# Designing a minibinder against a Bacteroidales Rieske domain-containing protein

Target, a Rieske domain-containing protein from Bacteroidales: MLRRLPTALQLFVALMAAMAAGGCSSDINFRRIPYARVYVAFTTEGDWNVYGAPAAMDSRRFIREDRVPADYPYSELSFTGYGGVLLTCDVYGVNHVFDLACPVERQPQVRVVVDLDAALARCPKCGSTYDVFNVNGGEGGSPMGGMAAEERYGLTRYNMVYGADGRYALLTH

Starting binder: MSPEELRRIILIILLGGEKGMNEEEQEKMLRVIEKLTPEQLKELYRIILKHRKEPAEKRRKIALEFMKKYLPNDPDLN

This is the structural model for those sequences.
Amino acid sequence: MLRRLPTALQLFVALMAAMAAGGCSSDINFRRIPYARVYVAFTTEGDWNVYGAPAAMDSRRFIREDRVPADYPYSELSFTGYGGVLLTCDVYGVNHVFDLACPVERQPQVRVVVDLDAALARCPKCGSTYDVFNVNGGEGGSPMGGMAAEERYGLTRYNMVYGADGRYALLTH
Amino acid sequence: MSPEELRRIILIILLGGEKGMNEEEQEKMLRVIEKLTPEQLKELYRIILKHRKEPAEKRRKIALEFMKKYLPNDPDLN
């Protein structure tokens, strides 16, 4: 009797944990990273095709202090967030914008790295993984594994706006 | 990445594009992808990624030609 009760309780607790970790994305904290300005513009569609992410599974990093990409024309208006900006195009062809800083480590130099073979981004320090290509259909930047999944930390998310101020596209807050 | 995740991602990318494939062609693609081994799926995924900037029609042709190497007598590829 008591052994069946603990086993059933264990299954119930496991189900509740799975629902909390996988089924309730509103519990994810996407605001672990301190505020920092974001402004990365693509003046023309041509600039977007060169420096942006037009095709599914594309990813780009913008880190102004490191001149990444090397030939991107940063201006005085350009800001690349706390750890840098990660721009992706997901499996459906939809763009997403994140901060590069790992929300577990919370240091601007600890930046997630895209692993295309695994279709995710990974923190090189803690090993946490994040859905930056919408493979799981949840909110962008949701944790997939590691400490981030245990704590329910997501990447900080930014926005992309088309046609703002006569520009083709703009990455911003 | 599991074989099931690979198949799903491949299908989403290949079936994307508004004027790519009719329902019959889509069903054939689904059946063929289900027949590939995990290693073949990984190779197909990498080929699709290599050509991801190509027009959808060209990506699909490249994928079909690649799959014909492994399934040369499959009626769904003819």
């Amino acid at each position: 009797m008591l052994r069946r009760l603990p086993t059933a309780l264990q299954l119930f607790v496991a189900l509740m944990a799975a629902m909390a970790a996988g089924g309730c994305s509103s519990d994810i904290n996407f605001r672990r990273i301190p505020y920092a300005r974001v402004y990365v513009a693509f003046t023309t569609e041509g600039d977007w095709n060169v420096y942006g992410a037009p095709a599914a599974m594309d990813s780009r990093r913008f880190i102004r202090e490191d001149r990444v990409p090397a030939d991107y024309p940063y201006s005085e208006l350009s800001f690349t967030g706390y750890g840098g900006v990660l721009l992706t195009c997901d499996v459906y062809g939809v763009n997403h914008v994140f901060d590069l800083a790992c929300p577990v480590e919370r240091q601007p130099q600890v930046r997630v790295v895209v692993d295309l073979d695994a279709a995710l981004a990974r923190c090189p320090k803690c090993g946490s993984t994040y859905d930056v290509f919408n493979v799981n259909g949840g909110e962008g930047g949701s944790p997939m594994g590691g400490m981030a999944a245990e704590e329910r930390y997501g990447l900080t998310r930014y926005n992309m706006v088309y046609g703002a101020d006569g520009r083709y596209a703009l990455l911003t807050h | 990445m599991s074989p099931e995740e690979l198949r799903r991602i491949i299908l989403i990318i290949l079936l994307g594009g508004e004027k790519g494939m009719n329902e019959e062609e889509q069903e054939k693609m689904l059946r063929v992808i289900e027949k590939l081994t995990p290693e073949q799926l990984k190779e197909l995924y990498r080929i699709i990624l290599k050509h991801r900037k190509e027009p959808a029609e060209k990506r699909r042709k490249i994928a079909l030609e690649f799959m014909k190497k492994y399934l040369p007598n499959d009626p769904d590829l003819n």

All structures and binding changes described here are computed predictions, not measurements.

## The contacts around target V135, D117 and M57

Round 1 changes the binder by R8→Y and I12→V in helix 1 and R46→H in helix 3, and predicted binding is much weaker. Position 8 trades its hydrogen bond to the backbone of target V135 for one to target Y92, while V12 still rests against target V91 and Y92. H46, shorter than arginine and mostly uncharged, loses the salt bridge to target D117. Either lost polar contact could be responsible.

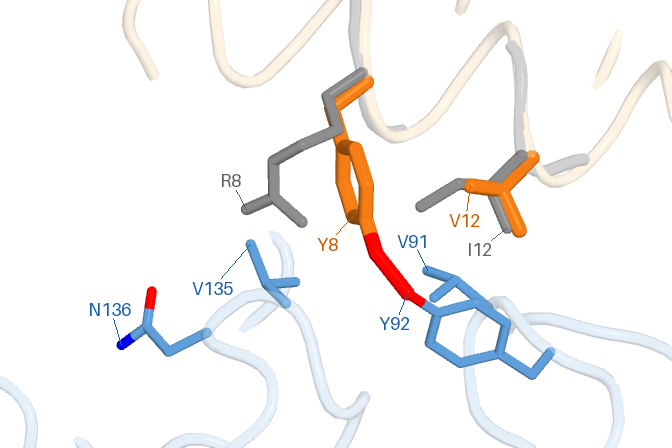
I12→V and R8→Y near target V91, Y92, V135 and N136, with old side chains gray, new ones orange and target residues blue. The close-ups each come from a single predicted structure, whose polar contacts are dashed; the description keeps to bonds found in a majority of the models.

In round 2, R8→I and R46→Q make the modelled interface deteriorate sharply. Isoleucine cannot donate a side-chain hydrogen bond to target V135 and lies instead against target L15 and M16. Q46 hydrogen-bonds to target D117, but without arginine's charge attraction.

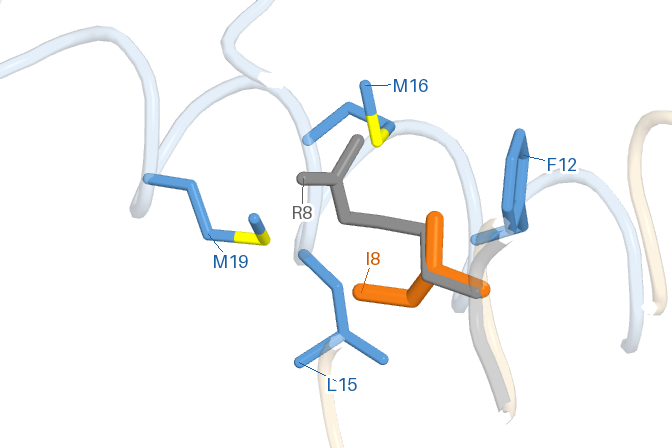
R8→I near target F12, L15, M16 and M19, with the old binder laid onto the new pose.

Round 3 combines I12→F and I13→V in helix 1 with R52→S in the loop after helix 3, and predicted binding is far weaker. The variant cannot be placed reliably, so its contacts are unknown. Serine is too short and lacks the charge to replace R52, which lay against target A55 and M57 and formed a salt bridge with target D58. Phenylalanine may also crowd target V91 and Y92.

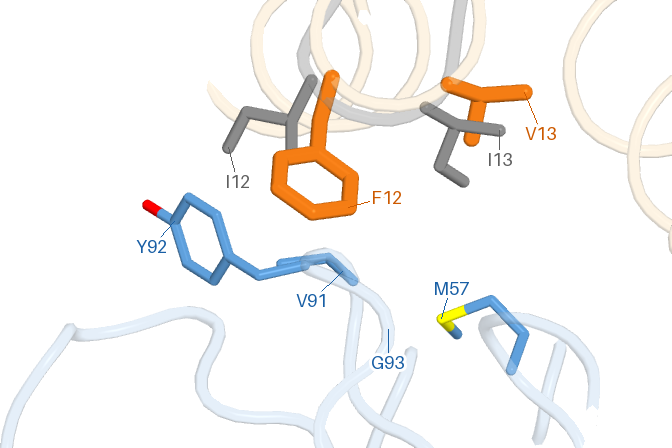
I12→F and I13→V near target M57, V91, Y92 and G93, with the variant laid onto the earlier pose.

With I13→F and R52→W in round 4, the modelled interface again deteriorates severely. No dependable binding arrangement emerges. Tryptophan cannot form the salt bridge to target D58, and phenylalanine may be too bulky where I13 only grazed target M57 and V91.

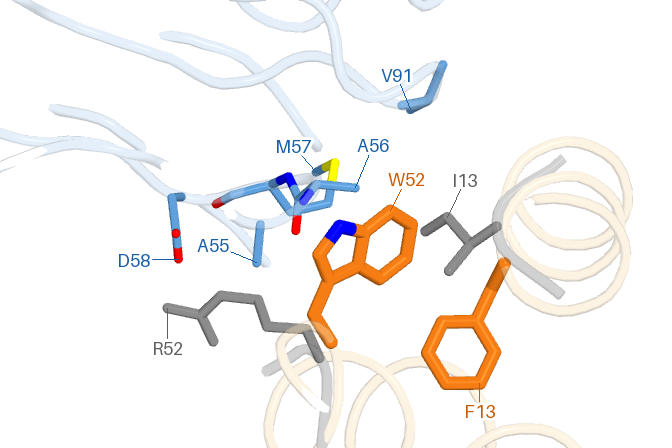
R52→W and I13→F near target A55, A56, M57, D58 and V91, with the variant laid onto the earlier pose.

Round 5 introduces I13→L and, in helix 4, L64→K, and the modelled interface improves. Leucine packs against target M57 and V91, which isoleucine hardly reached; branching farther from the backbone may suit this hydrophobic patch. Position 64 has no consistent target contact with either side chain, so L13 is the likelier contributor, though it is not tested alone. Both substitutions carry forward as the best design so far.

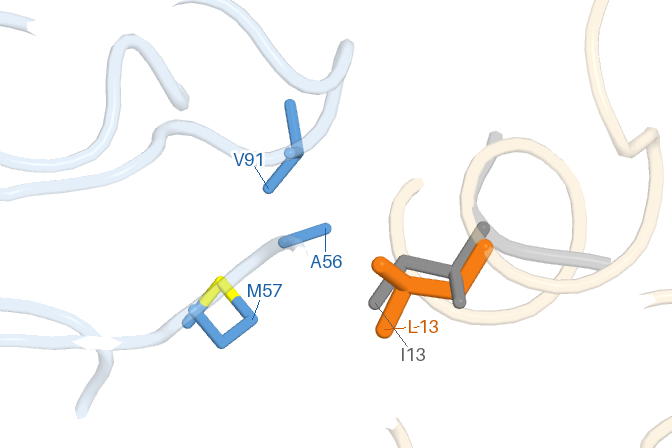
I13→L near target A56, M57 and V91, with the old binder laid onto the new pose.

## Helix 1 and its neighbouring loop

Round 6 tries E5→L in helix 1 with E18→W and M21→L in the following loop, and predicted binding is essentially unchanged. L5 gains a hydrophobic contact with target V135, but the binder shifts and its M1 loses target A119, possibly offsetting the gain. Neither loop position engages the target. The substitutions are not kept.

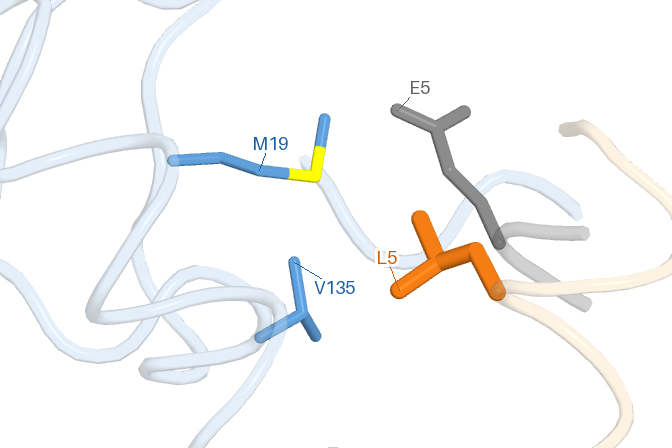
E5→L near target M19 and V135.

The modelled interface also holds steady in round 7, with L15→A in helix 1, M21→A in the loop and E23→K in helix 2. None of these positions makes lasting contact before or after, which probably explains the tolerance. The round 5 design remains the best so far.

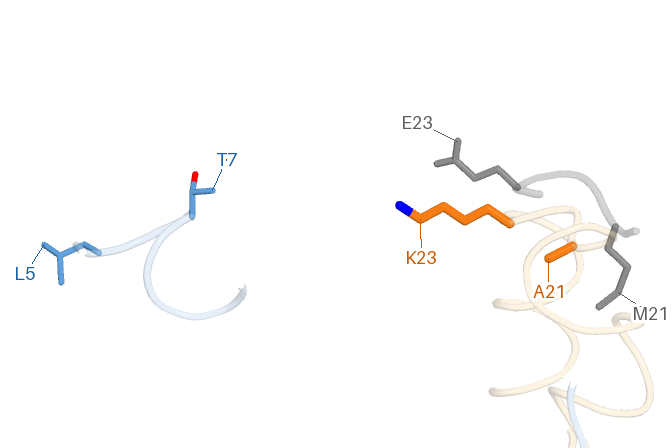
E23→K and M21→A shown with target L5 and T7.

In round 8, E5→D, R8→Y and E18→R give weaker predicted binding. Positions 5 and 18 stay clear of the target, while Y8 again bonds to target Y92 in place of the V135 backbone, and the binder shifts. As in round 1, this suggests that tyrosine's hydrogen bond is a poor substitute for arginine's.

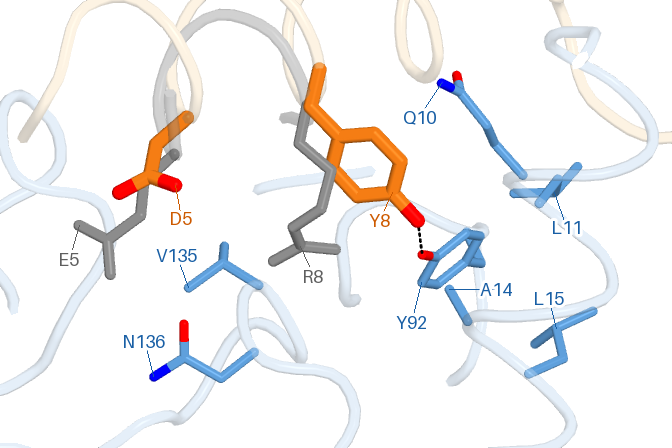
R8→Y and E5→D near target Q10, L11, A14, L15, Y92, V135 and N136.

## Helix 3 and the target's L116–D117 loop

Round 9 pairs N22→S, in the loop before helix 2, with L49→F in helix 3, and the modelled interface deteriorates greatly. Position 22 remains out of contact, and F49 touches target M57 and L116 as leucine did. However, binder L13 loses target M57 and binder R46 loses its salt bridge to target D117. The larger ring may push these neighbours away, at a cost that a new hydrogen bond from binder R52 to the target A56 backbone does not recover.

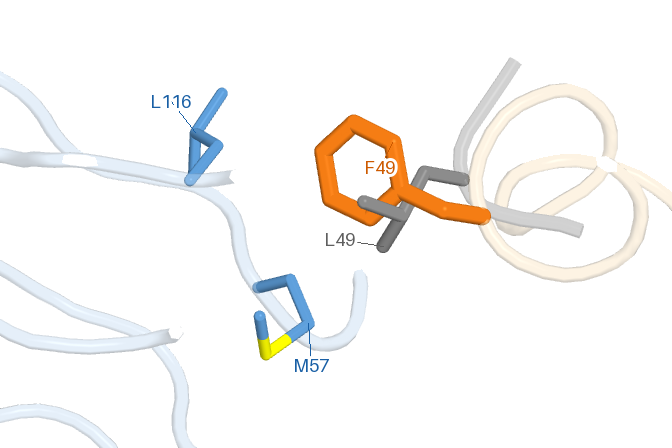
L49→F near target M57 and L116.

Predicted binding is weaker after round 10's I9→V in helix 1 and R46→E. V9 keeps the contact with target V135 and also touches target V91. E46 replaces a salt bridge with a negative charge beside target D117, making repulsion the more plausible cause.

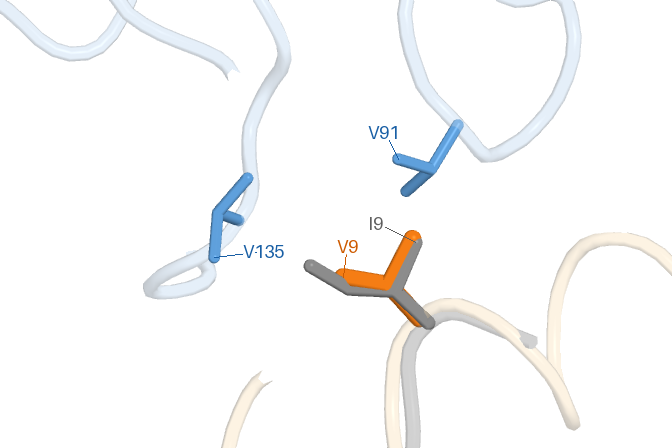
I9→V near target V91 and V135.

Round 11 makes E5→R, E23→R and, in helix 3, Y45→F, and the modelled interface deteriorates. R5 gains packing against target V135 and a hydrogen bond to target N136, while R23 makes no stable contact and binder M1 loses target A119. F45 still lies against target D117 but lacks the hydroxyl that bonded to the target L116 backbone, a loss that may outweigh the gains.

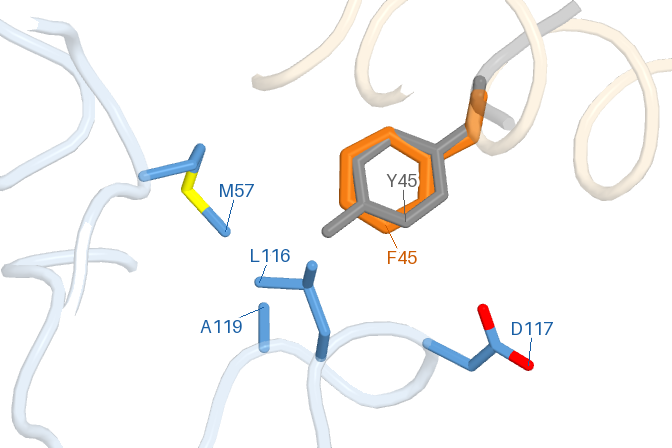
Y45→F near target M57, L116, D117 and A119.

## The binder loop facing target D58

Round 12 brings E5→Q with the loop substitutions K53→H and N73→D, and predicted binding is stronger. K53 formed a salt bridge with target D58 but also sat near the positive target R60. H53 hydrogen-bonds to D58 and packs against it and target A55, plausibly keeping a polar partner while relieving repulsion. Q5 only brushes target V135 and N136, and D73 makes no regular contact. Their separate effects are unresolved, and all three enter the new best design so far.

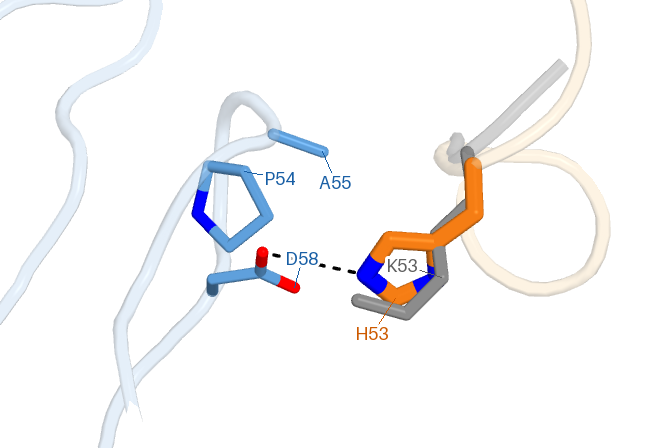
K53→H near target P54, A55 and D58.

I9→V and R52→K in round 13 leave the modelled interface about as it was. K52 preserves the salt bridge to target D58 and the packing against target M57, adding a hydrogen bond to the M57 backbone. V9 again touches target V91 and V135. Both conservative substitutions appear tolerated, but neither is adopted.

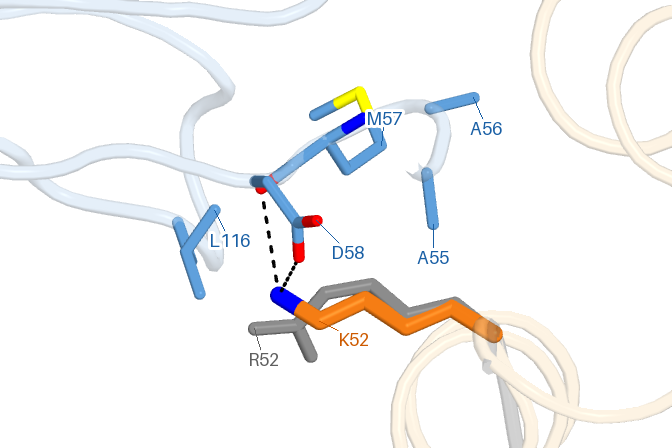
R52→K near target A55, A56, M57, D58 and L116.

Round 14 applies M1→L at the N-terminus, L49→I and R52→G, and predicted binding is much weaker. L1 retains target A118 and A119, and I49 contacts target M57 and L116. G52 gives up both the M57 packing and the D58 salt bridge, scarcely reaching target A55. Binder H53 also loses D58 and now touches target P54. Removing the long, positive side chain probably loosens this loop's hold.

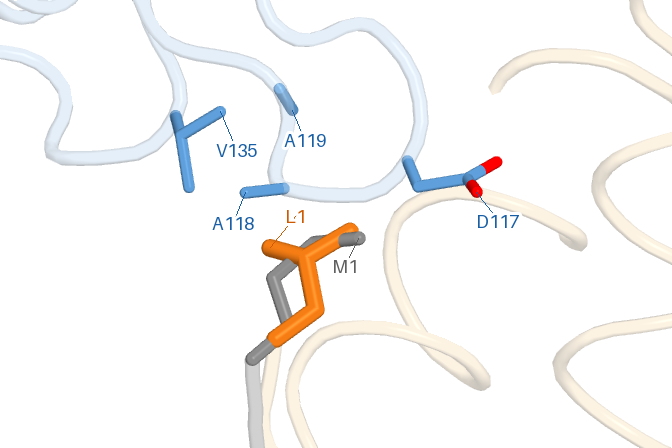
M1→L near target D117, A118, A119 and V135.

## The contacts at target V135, N136 and D117

In round 15, the modelled interface deteriorates with R8→L, I9→V and R46→Y. L8 has no persistent target contact, and V9 touches target V91 instead of V135. Y46 packs against and hydrogen-bonds to target D117, but cannot form a salt bridge. Since valine was tolerated in round 13, the lost arginines are the likelier explanation.

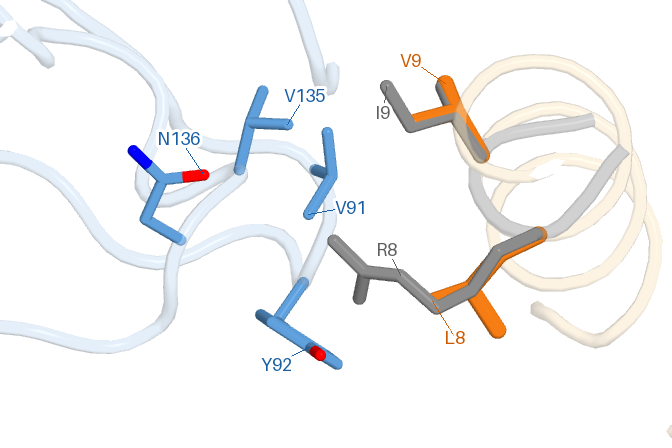
R8→L and I9→V near target V91, Y92, V135 and N136.

Round 16 tests Q5→E, I9→A and R46→K, and predicted binding is weaker. K46 keeps the salt bridge to target D117. E5 packs against and hydrogen-bonds to target N136, binder R8 also bonds to N136, and binder M1 gains target V135. A9, however, makes only glancing contact with target V91 and V135. Reduced hydrophobic packing may explain the result, although lysine could also be a poorer partner than arginine.

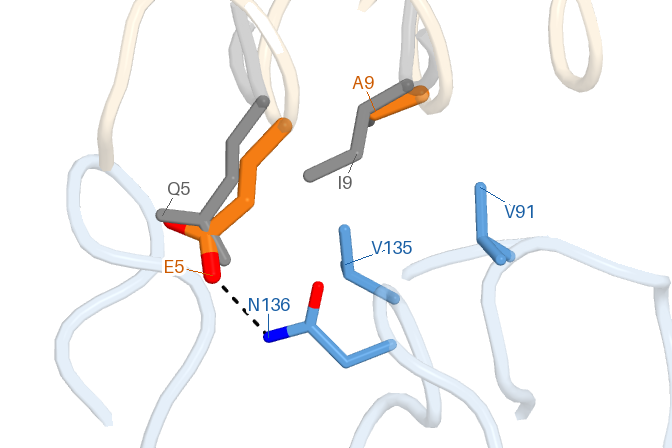
Q5→E and I9→A near target V91, V135 and N136.

## The complex and the target's preferences

The best design overall comes from round 12 and carries E5→Q, I13→L, K53→H, L64→K and N73→D. Its predicted binding is much stronger than the starting binder's, and its interface is modelled with confidence.

Final binder: MSPEQLRRIILILLLGGEKGMNEEEQEKMLRVIEKLTPEQLKELYRIILKHRHEPAEKRRKIAKEFMKKYLPDDPDLN

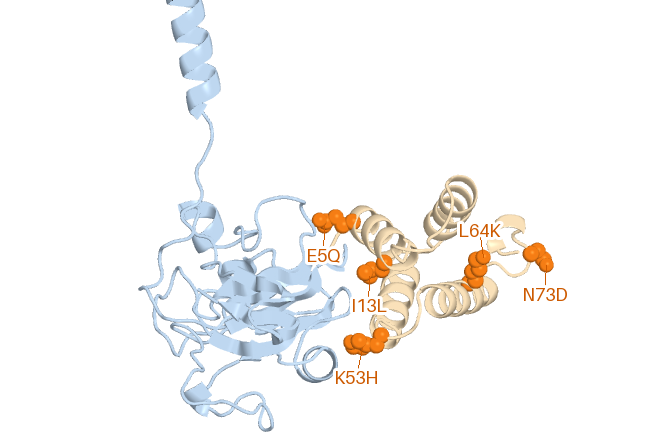
The final complex, with the target pale blue, the binder pale orange and side chains that differ from the start as orange spheres.

The predictions favor medium-sized aliphatic side chains against target M57, V91, Y92 and V135: isoleucine or valine at binder position 9, isoleucine at 12, and leucine at 13 and 49. Binder M1 covers target A118 and A119.

Around this hydrophobic patch, they favor specific polar partners. Binder R8 and Y45 hydrogen-bond to the backbones of target V135 and L116, and binder R46 pairs with target D117. Target D58 is best matched by arginine or lysine at binder position 52, with histidine at 53.

Because substitutions came in groups, the cautions are inferences. The predictions argue against aromatic rings at binder positions 12, 13 and 49, alanine at 9, replacing R8 and removing the Y45 hydroxyl. They also disfavor losing the positive charge at binder position 46 or 52, or placing an acid opposite target D117.